# Side-chain swaps in a minibinder against a bacterial dehydratase

The target was a bacterial putative pterin-4-alpha-carbinolamine dehydratase.

Target sequence: MATVPELEENERDQLLKDHSDWELAREGKAITRTFQFADFSEAWGFMSRVALIAESHDHHPEWFNVYAKVEITLTTHDAGAHGGLSLRDAKMARAIDRIVG

Starting binder sequence: GLPKPELLSYEVEVDVDEDDIEIDITFDYKRGGREYRLESWFAVAKDTGDVETYFSPYLADNGEYENKEAPKELIEKARKKFKEALKETLAAQ

Predicted structure:
């Protein structure tokens, strides 16, 4: 499978404009968003839906869950020479935003 | 200018859900003796018609792209294929 290109600065800026609840992380190499739910059942349900989407995209998040809190970080390990943001991250951010509305 | 790109193959994928129509158009092409890929993603919001789009050109074998500029001819072709695919998708609704 070929390595994918890393998003250029203007594309990264557009990504954050289109998906404004996400924040830059890792010096521009990732985006992250924190979600708070009513309880663990809701958090697990959300994570389960994201897991199915990630599998269908063949692109999986880095994430952390404690109780009703979920943190999701999107980045592409093989974007460019050293990793960073790619089109795969933009697609996942859009899909995740649609789940939570 | 740059050498004219030679299109080798293409693929169009359409994914429709409740809120969005997503159309991926992938071109494999040759330019100056090297093989490249242009991935074009179009996400259309059904309620507004707004389109989010990205064009990602790269070398087919390692993902790097020495020139970050996608060929204008292929971008134009991708937009035409997008419009055709969108029209067909809306007609099938």
């Amino acid at each position: 499978m070929a390595t994918v290109p890393e998003l250029e600065e203007n594309e990264r800026d557009q990504l954050l404009k289109d998906h404004s609840d996400w924040e830059l992380a890792r010096e521009g190499k990732a985006i992250t968003r924190t979600f708070q739910f009513a309880d663990f059942s809701e958090a697990w349900g959300f994570m389960s839906r994201v897991a199915l989407i990630a599998e269908s995209h063949d692109h999986h998040p880095e994430w952390f869950n404690v109780y009703a809190k979920v943190e999701i970080t999107l980045t592409t390990h093989d974007a460019g020479a050293h990793g960073g943001l790619s089109l795969r991250d933009a697609k996942m951010a859009r899909a995740i935003d649609r789940i939570v509305g | 200018g740059l050498p004219k790109p030679e299109l080798l193959s293409y693929e169009v994928e359409v994914d429709v859900d409740e809120d969005d129509i997503e159309i991926d158009i992938t071109f494999d092409y040759k330019r100056g003796g090297r093989e490249y890929r242009l991935e074009s993603w179009f996400a259309v919001a059904k309620d507004t018609g707004d389109v989010e789009t990205y064009f990602s050109p790269y070398l087919a074998d390692n993902g790097e792209y020495e020139n970050k500029e996608a060929p204008k001819e292929l971008i134009e072709k991708a937009r035409k294929k997008f419009k055709e695919a969108l029209k067909e998708t809306l007609a099938a609704q």

All structures and outcomes here were computed, and none was measured.

## Trial 1: W to E at position 41

Swapping W to E at position 41 was expected to reduce affinity greatly. The binder's W41 had rested against target residues L87, A90, K91 and R94, whereas the variant could not be placed reliably on the target. A small, charged glutamate probably could not replace the broad ring covering this helical surface. W41 stayed.

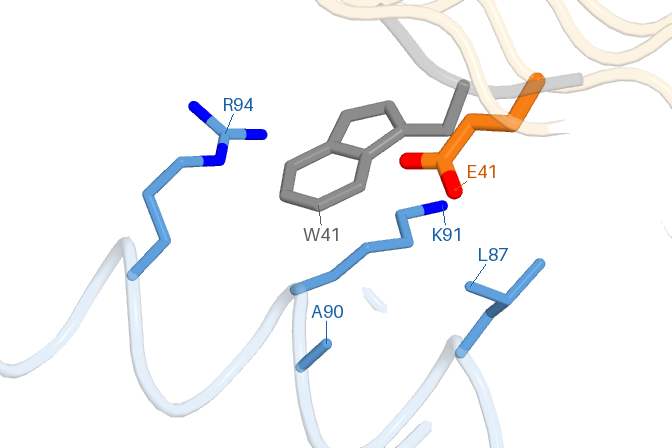
W to E at position 41, with the old side chain gray, the new one orange and target residues L87, A90, K91 and R94 blue. Here and below, any dashes link polar atoms that lie close in one sampled model; the text counts only contacts that most of the models share.

## Trial 2: D to Y at position 19

With D to Y at position 19, the variant scored above the starting design. The aspartate, in a binder loop, had made no lasting contact, but tyrosine lay against the target's R98, and binder Y54 gained contact with target L15. An aromatic ring can pair with arginine's flat end or hydrocarbon stem, which may explain the gain. The swap was kept.

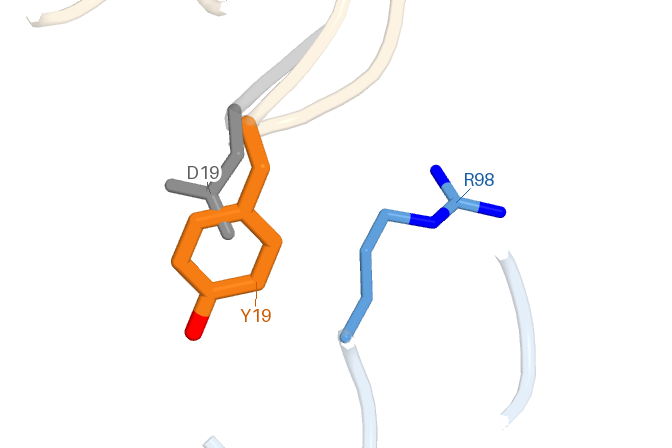
D to Y at position 19, beside target R98.

## Trial 3: E to G at position 52

E to G at position 52 was predicted to diminish binding sharply. From the binder's fourth strand, E52 had formed a salt bridge with target R94 and a hydrogen bond with target H19, despite lying near the target's like-charged D18. Glycine left no dependable binding arrangement, plausibly because it removed those bonds and loosened the strand. E52 was retained.

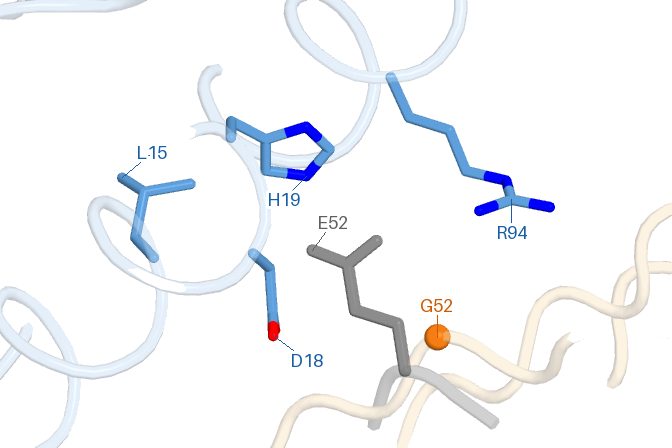
E to G at position 52, with target L15, D18, H19 and R94.

## Trial 4: N to Y at position 62

The swap of N to Y at position 62 scored about level with the best design so far and was set aside. The loop asparagine had only grazed target M1, and tyrosine found no consistent partner. Binder D17 and E22 lost their salt bridges to target R98, apparently at little cost.

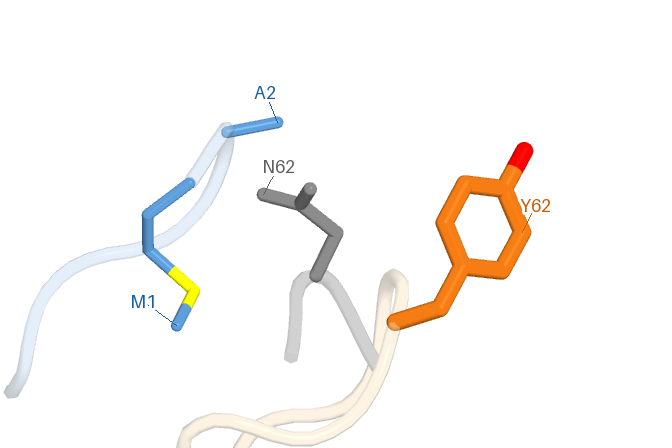
N to Y at position 62, near target M1 and A2.

## Trial 5: Y to R at position 65

Changing Y to R at position 65 was expected to enhance affinity, and the swap was carried forward. Arginine preserved this loop's contact with target P5 and added contact with E8, a hydrogen bond to the E6 backbone and a salt bridge with E11. Its positive charge seemed well suited to this acidic stretch of the target. Elsewhere, binder Y54 lost contact with target E11. At target R98, the binder's D47 replaced D17 and E22 as a salt-bridge partner, and its Y19 gained a backbone hydrogen bond.

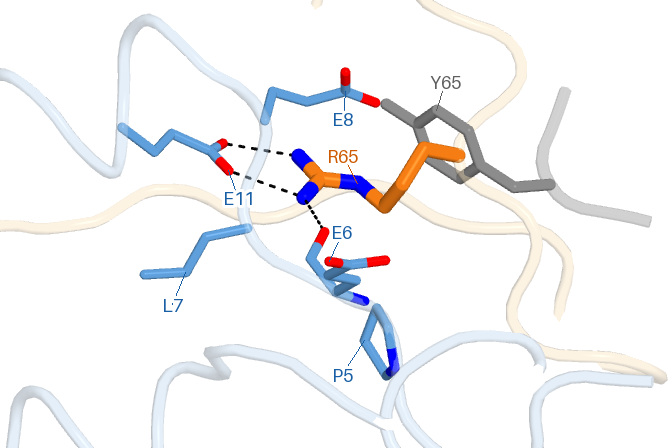
Y to R at position 65, with the old binder overlaid on the new pose beside target P5, E6, L7, E8 and E11.

## Trial 6: D to Q at position 20

The variant with D to Q at position 20 scored far below the best design so far and was dropped. On the binder's second strand, D20 had formed salt bridges with target R94 and R98. Neutral glutamine touched and hydrogen-bonded to R94 alone, suggesting that negative charge between these arginines mattered.

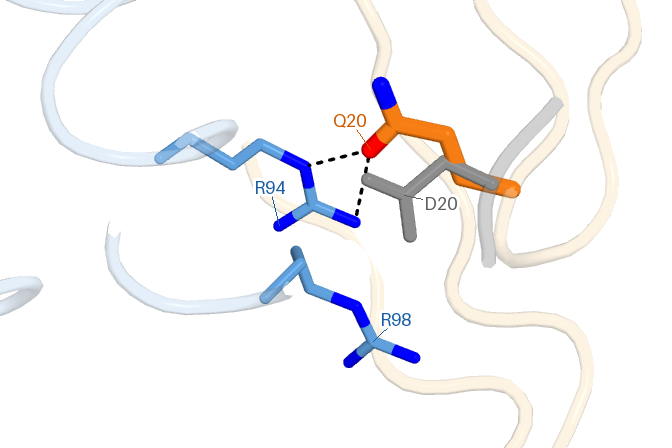
D to Q at position 20, with target R94 and R98.

## Trial 7: Y to E at position 19

Binding was predicted to diminish with Y to E at position 19. Glutamate kept the contact and backbone hydrogen bond with target R98 and even added a salt bridge, but it lost the contact that tyrosine now made with target I99. Nonpolar coverage appeared more useful here than another charge pair, and Y19 stayed.

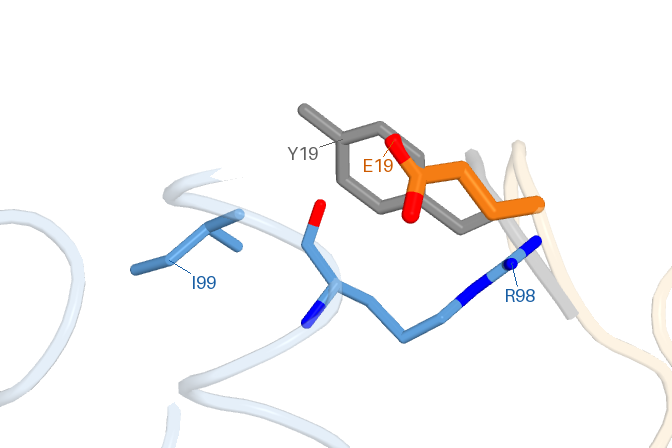
Y to E at position 19, with target R98 and I99.

## Trial 8: T to P at position 53

A large reduction in affinity was expected from T to P at position 53, and the swap was rejected. Threonine's backbone hydrogen bond to target Q14 disappeared, as did binder Y54's bond to the target L15 backbone and binder R65's contact with target P5. Proline lacks an amide hydrogen and restricts backbone shape, so it probably distorted the binder's fourth strand.

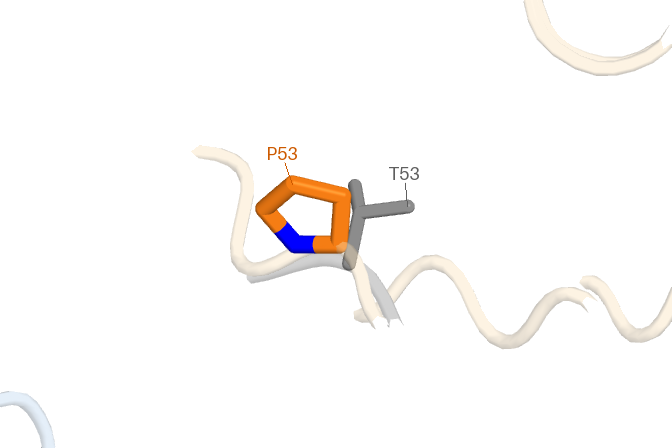
T to P at position 53, with no target residue near enough to draw.

## Trial 9: D to R at position 24

D to R at position 24 scored below the best design so far. A salt bridge from the binder's second strand to target K91 gave way to neighboring positive charges, which likely repelled each other. Binder W41 also lost contact with target A90, and binder Y54 its hydrogen bond to target L15, although binder Y19 gained one to target R49. D24 was retained.

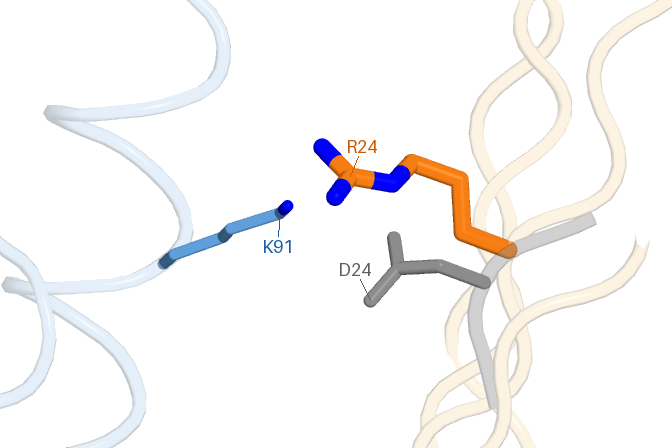
D to R at position 24, beside target K91.

## Trial 10: S to V at position 56

Swapping S to V at position 56 was predicted to boost binding greatly. Serine, on the fourth strand, had merely brushed target E11, while valine nestled against target P5 and L87. Its branched, nonpolar side chain probably suited both this hydrophobic patch and the strand itself. Binder W41 gave up contact with target L87, and binder N67 gained a backbone hydrogen bond to target E8. The swap was kept.

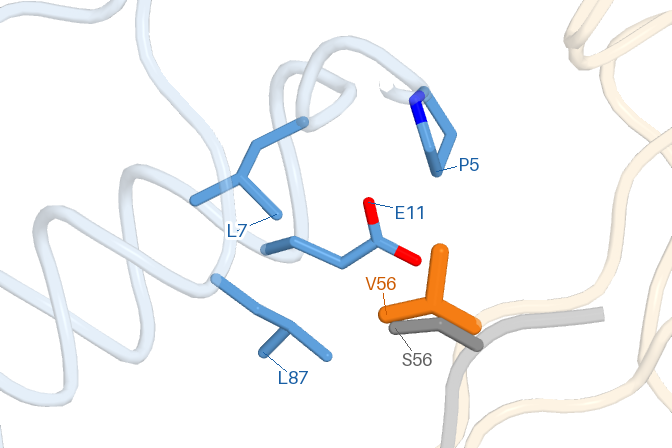
S to V at position 56, with target P5, L7, E11 and L87.

## Trial 11: V to W at position 44

Predicted affinity hardly moved with V to W at position 44, so valine stayed. Both side chains only skimmed target R94 from the third strand, suggesting that the added bulk had little to engage. Contact with target L87 passed from binder V56 back to W41.

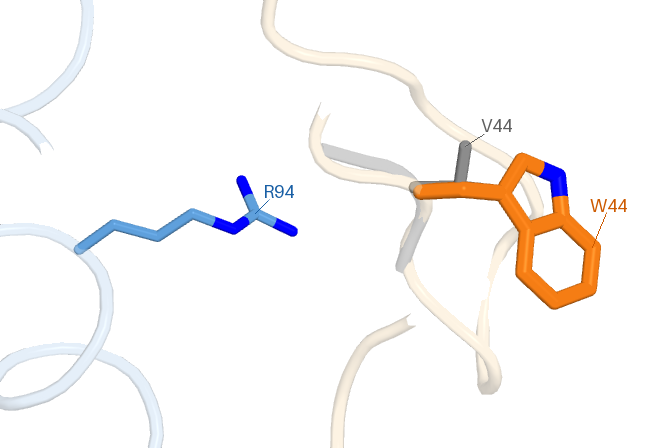
V to W at position 44, near target R94.

## Trial 12: D to Q at position 20

Tried with V56 now in the binder, D to Q at position 20 was expected to reduce affinity and was again dropped. Salt bridges to target R94 and R98 gave way to a hydrogen bond with R94, and binder positions 19 and 20 both lost packing against R98. This again pointed to charge, though the contacts did not explain why the penalty was milder than before.

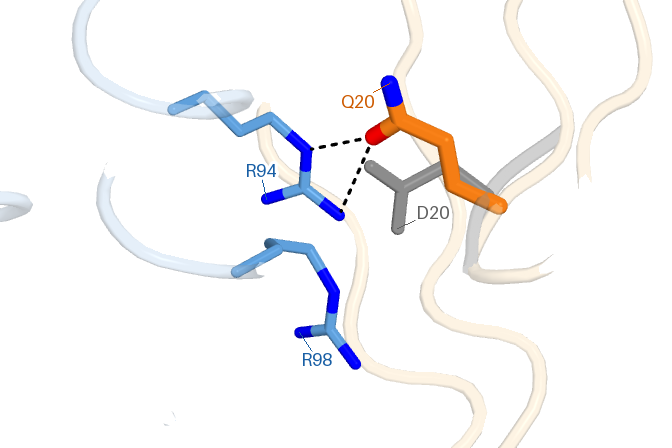
D to Q at position 20, beside target R94 and R98.

## Trial 13: N to K at position 67

N to K at position 67 scored roughly even with the best design so far and was not adopted. The loop's backbone hydrogen bond to target E8 faded to a glancing contact, with no salt bridge despite the opposite charges. Binder N62 also lost its backbone bond to target T3. Neither bond appeared essential.

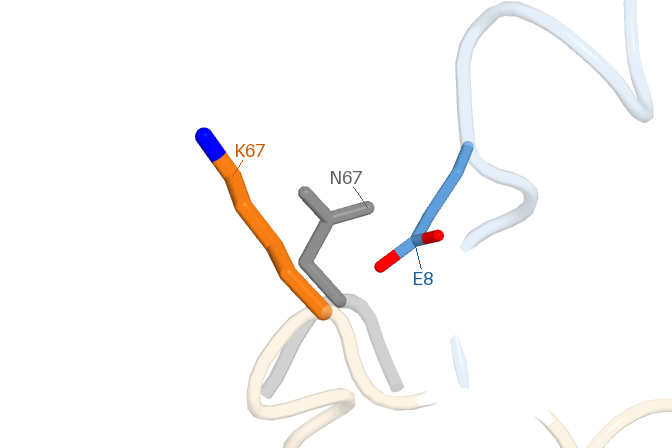
N to K at position 67, near target E8.

## Trial 14: E to F at position 18

Little change in binding was predicted for E to F at position 18, so glutamate stayed. It had scarcely reached target R49, and phenylalanine made no persistent contact. Unlike neighboring position 19, this loop site seemed to offer a ring nothing to lean on.

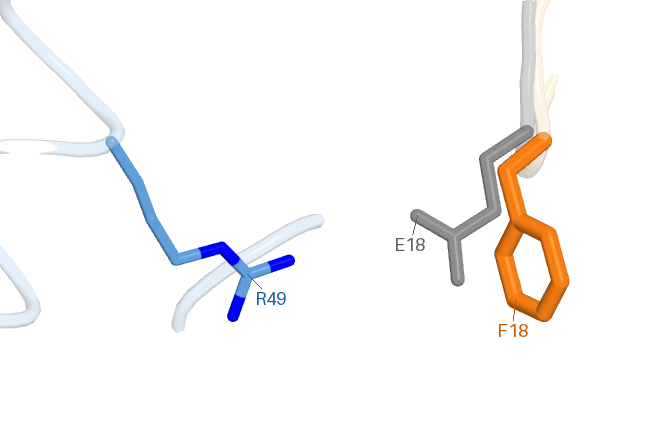
E to F at position 18, near target R49.

## Trial 15: Y to F at position 19

With Y to F at position 19, expected affinity remained about the same, and tyrosine was retained. Phenylalanine preserved the packing against target R98 and I99 and the backbone bond to R98. The hydrogen bond to target R49 vanished, as did binder N62's to target T3. The ring therefore seemed to matter more than its hydroxyl.

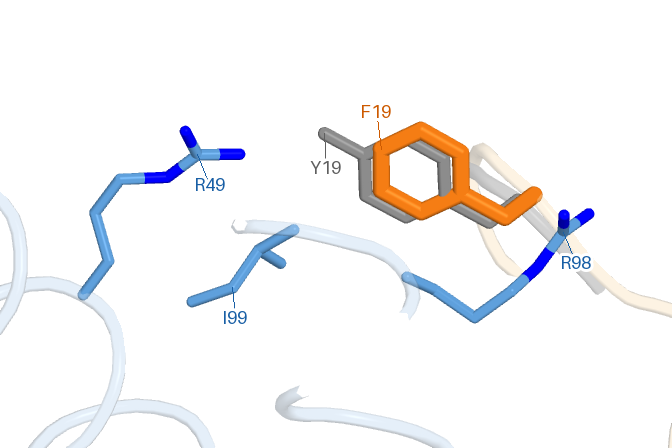
Y to F at position 19, with target R49, R98 and I99.

## Trial 16: A to D at position 45

The swap of A to D at position 45 scored on a par with the best design so far and was left out. Alanine, on the third strand, had lightly touched target R94 and R98. Aspartate formed a salt bridge with R98, but binder D47 lost its own, and binder Y19 lost its backbone bond to that arginine. The exchanges probably canceled out.

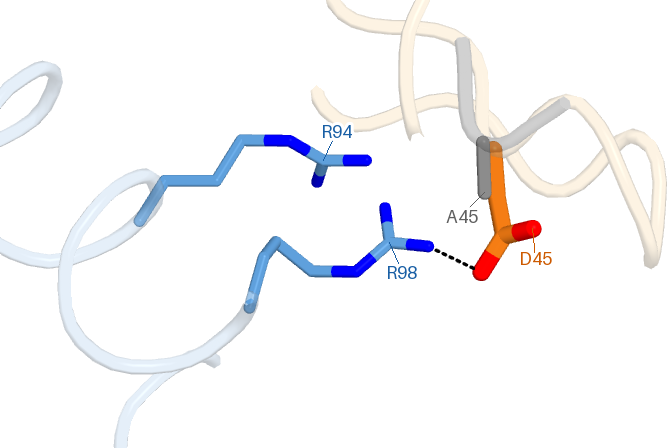
A to D at position 45, with target R94 and R98.

## The resulting design

The best design overall combined D to Y at position 19, Y to R at position 65 and S to V at position 56. It scored far above the start, with a confidently predicted interface.

Final binder sequence: GLPKPELLSYEVEVDVDEYDIEIDITFDYKRGGREYRLESWFAVAKDTGDVETYFVPYLADNGERENKEAPKELIEKARKKFKEALKETLAAQ

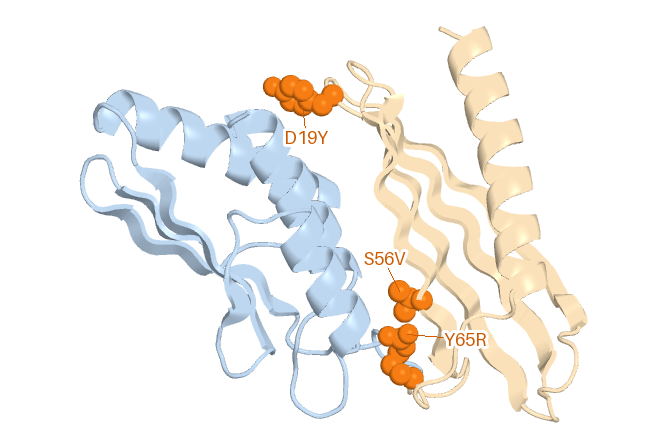
The whole final complex, with the target pale blue, the binder pale orange and side chains that differ from the start as orange spheres.

## What this target wants from a binder

The predictions favored a hydrophobic center, with binder W41 against target A90, K91 and R94, binder Y54 against target L15, L87 and A90, and a nonpolar side chain such as valine at position 56 against target P5 and L87. An aromatic ring at binder position 19, either Y or F, suited target R98 and I99.

Around these contacts, they favored complementary charges: acidic binder residues at position 20 for target R94 and R98, at 24 for K91 and at 52 for R94, and arginine at 65 for E11.

They argued against putting acid in place of the rings at binder positions 19 and 41, removing the charge at 20, reversing it at 24, or introducing glycine at 52 or proline at 53. Extra bulk with no partner, or another acid competing for target R98, brought no predicted benefit.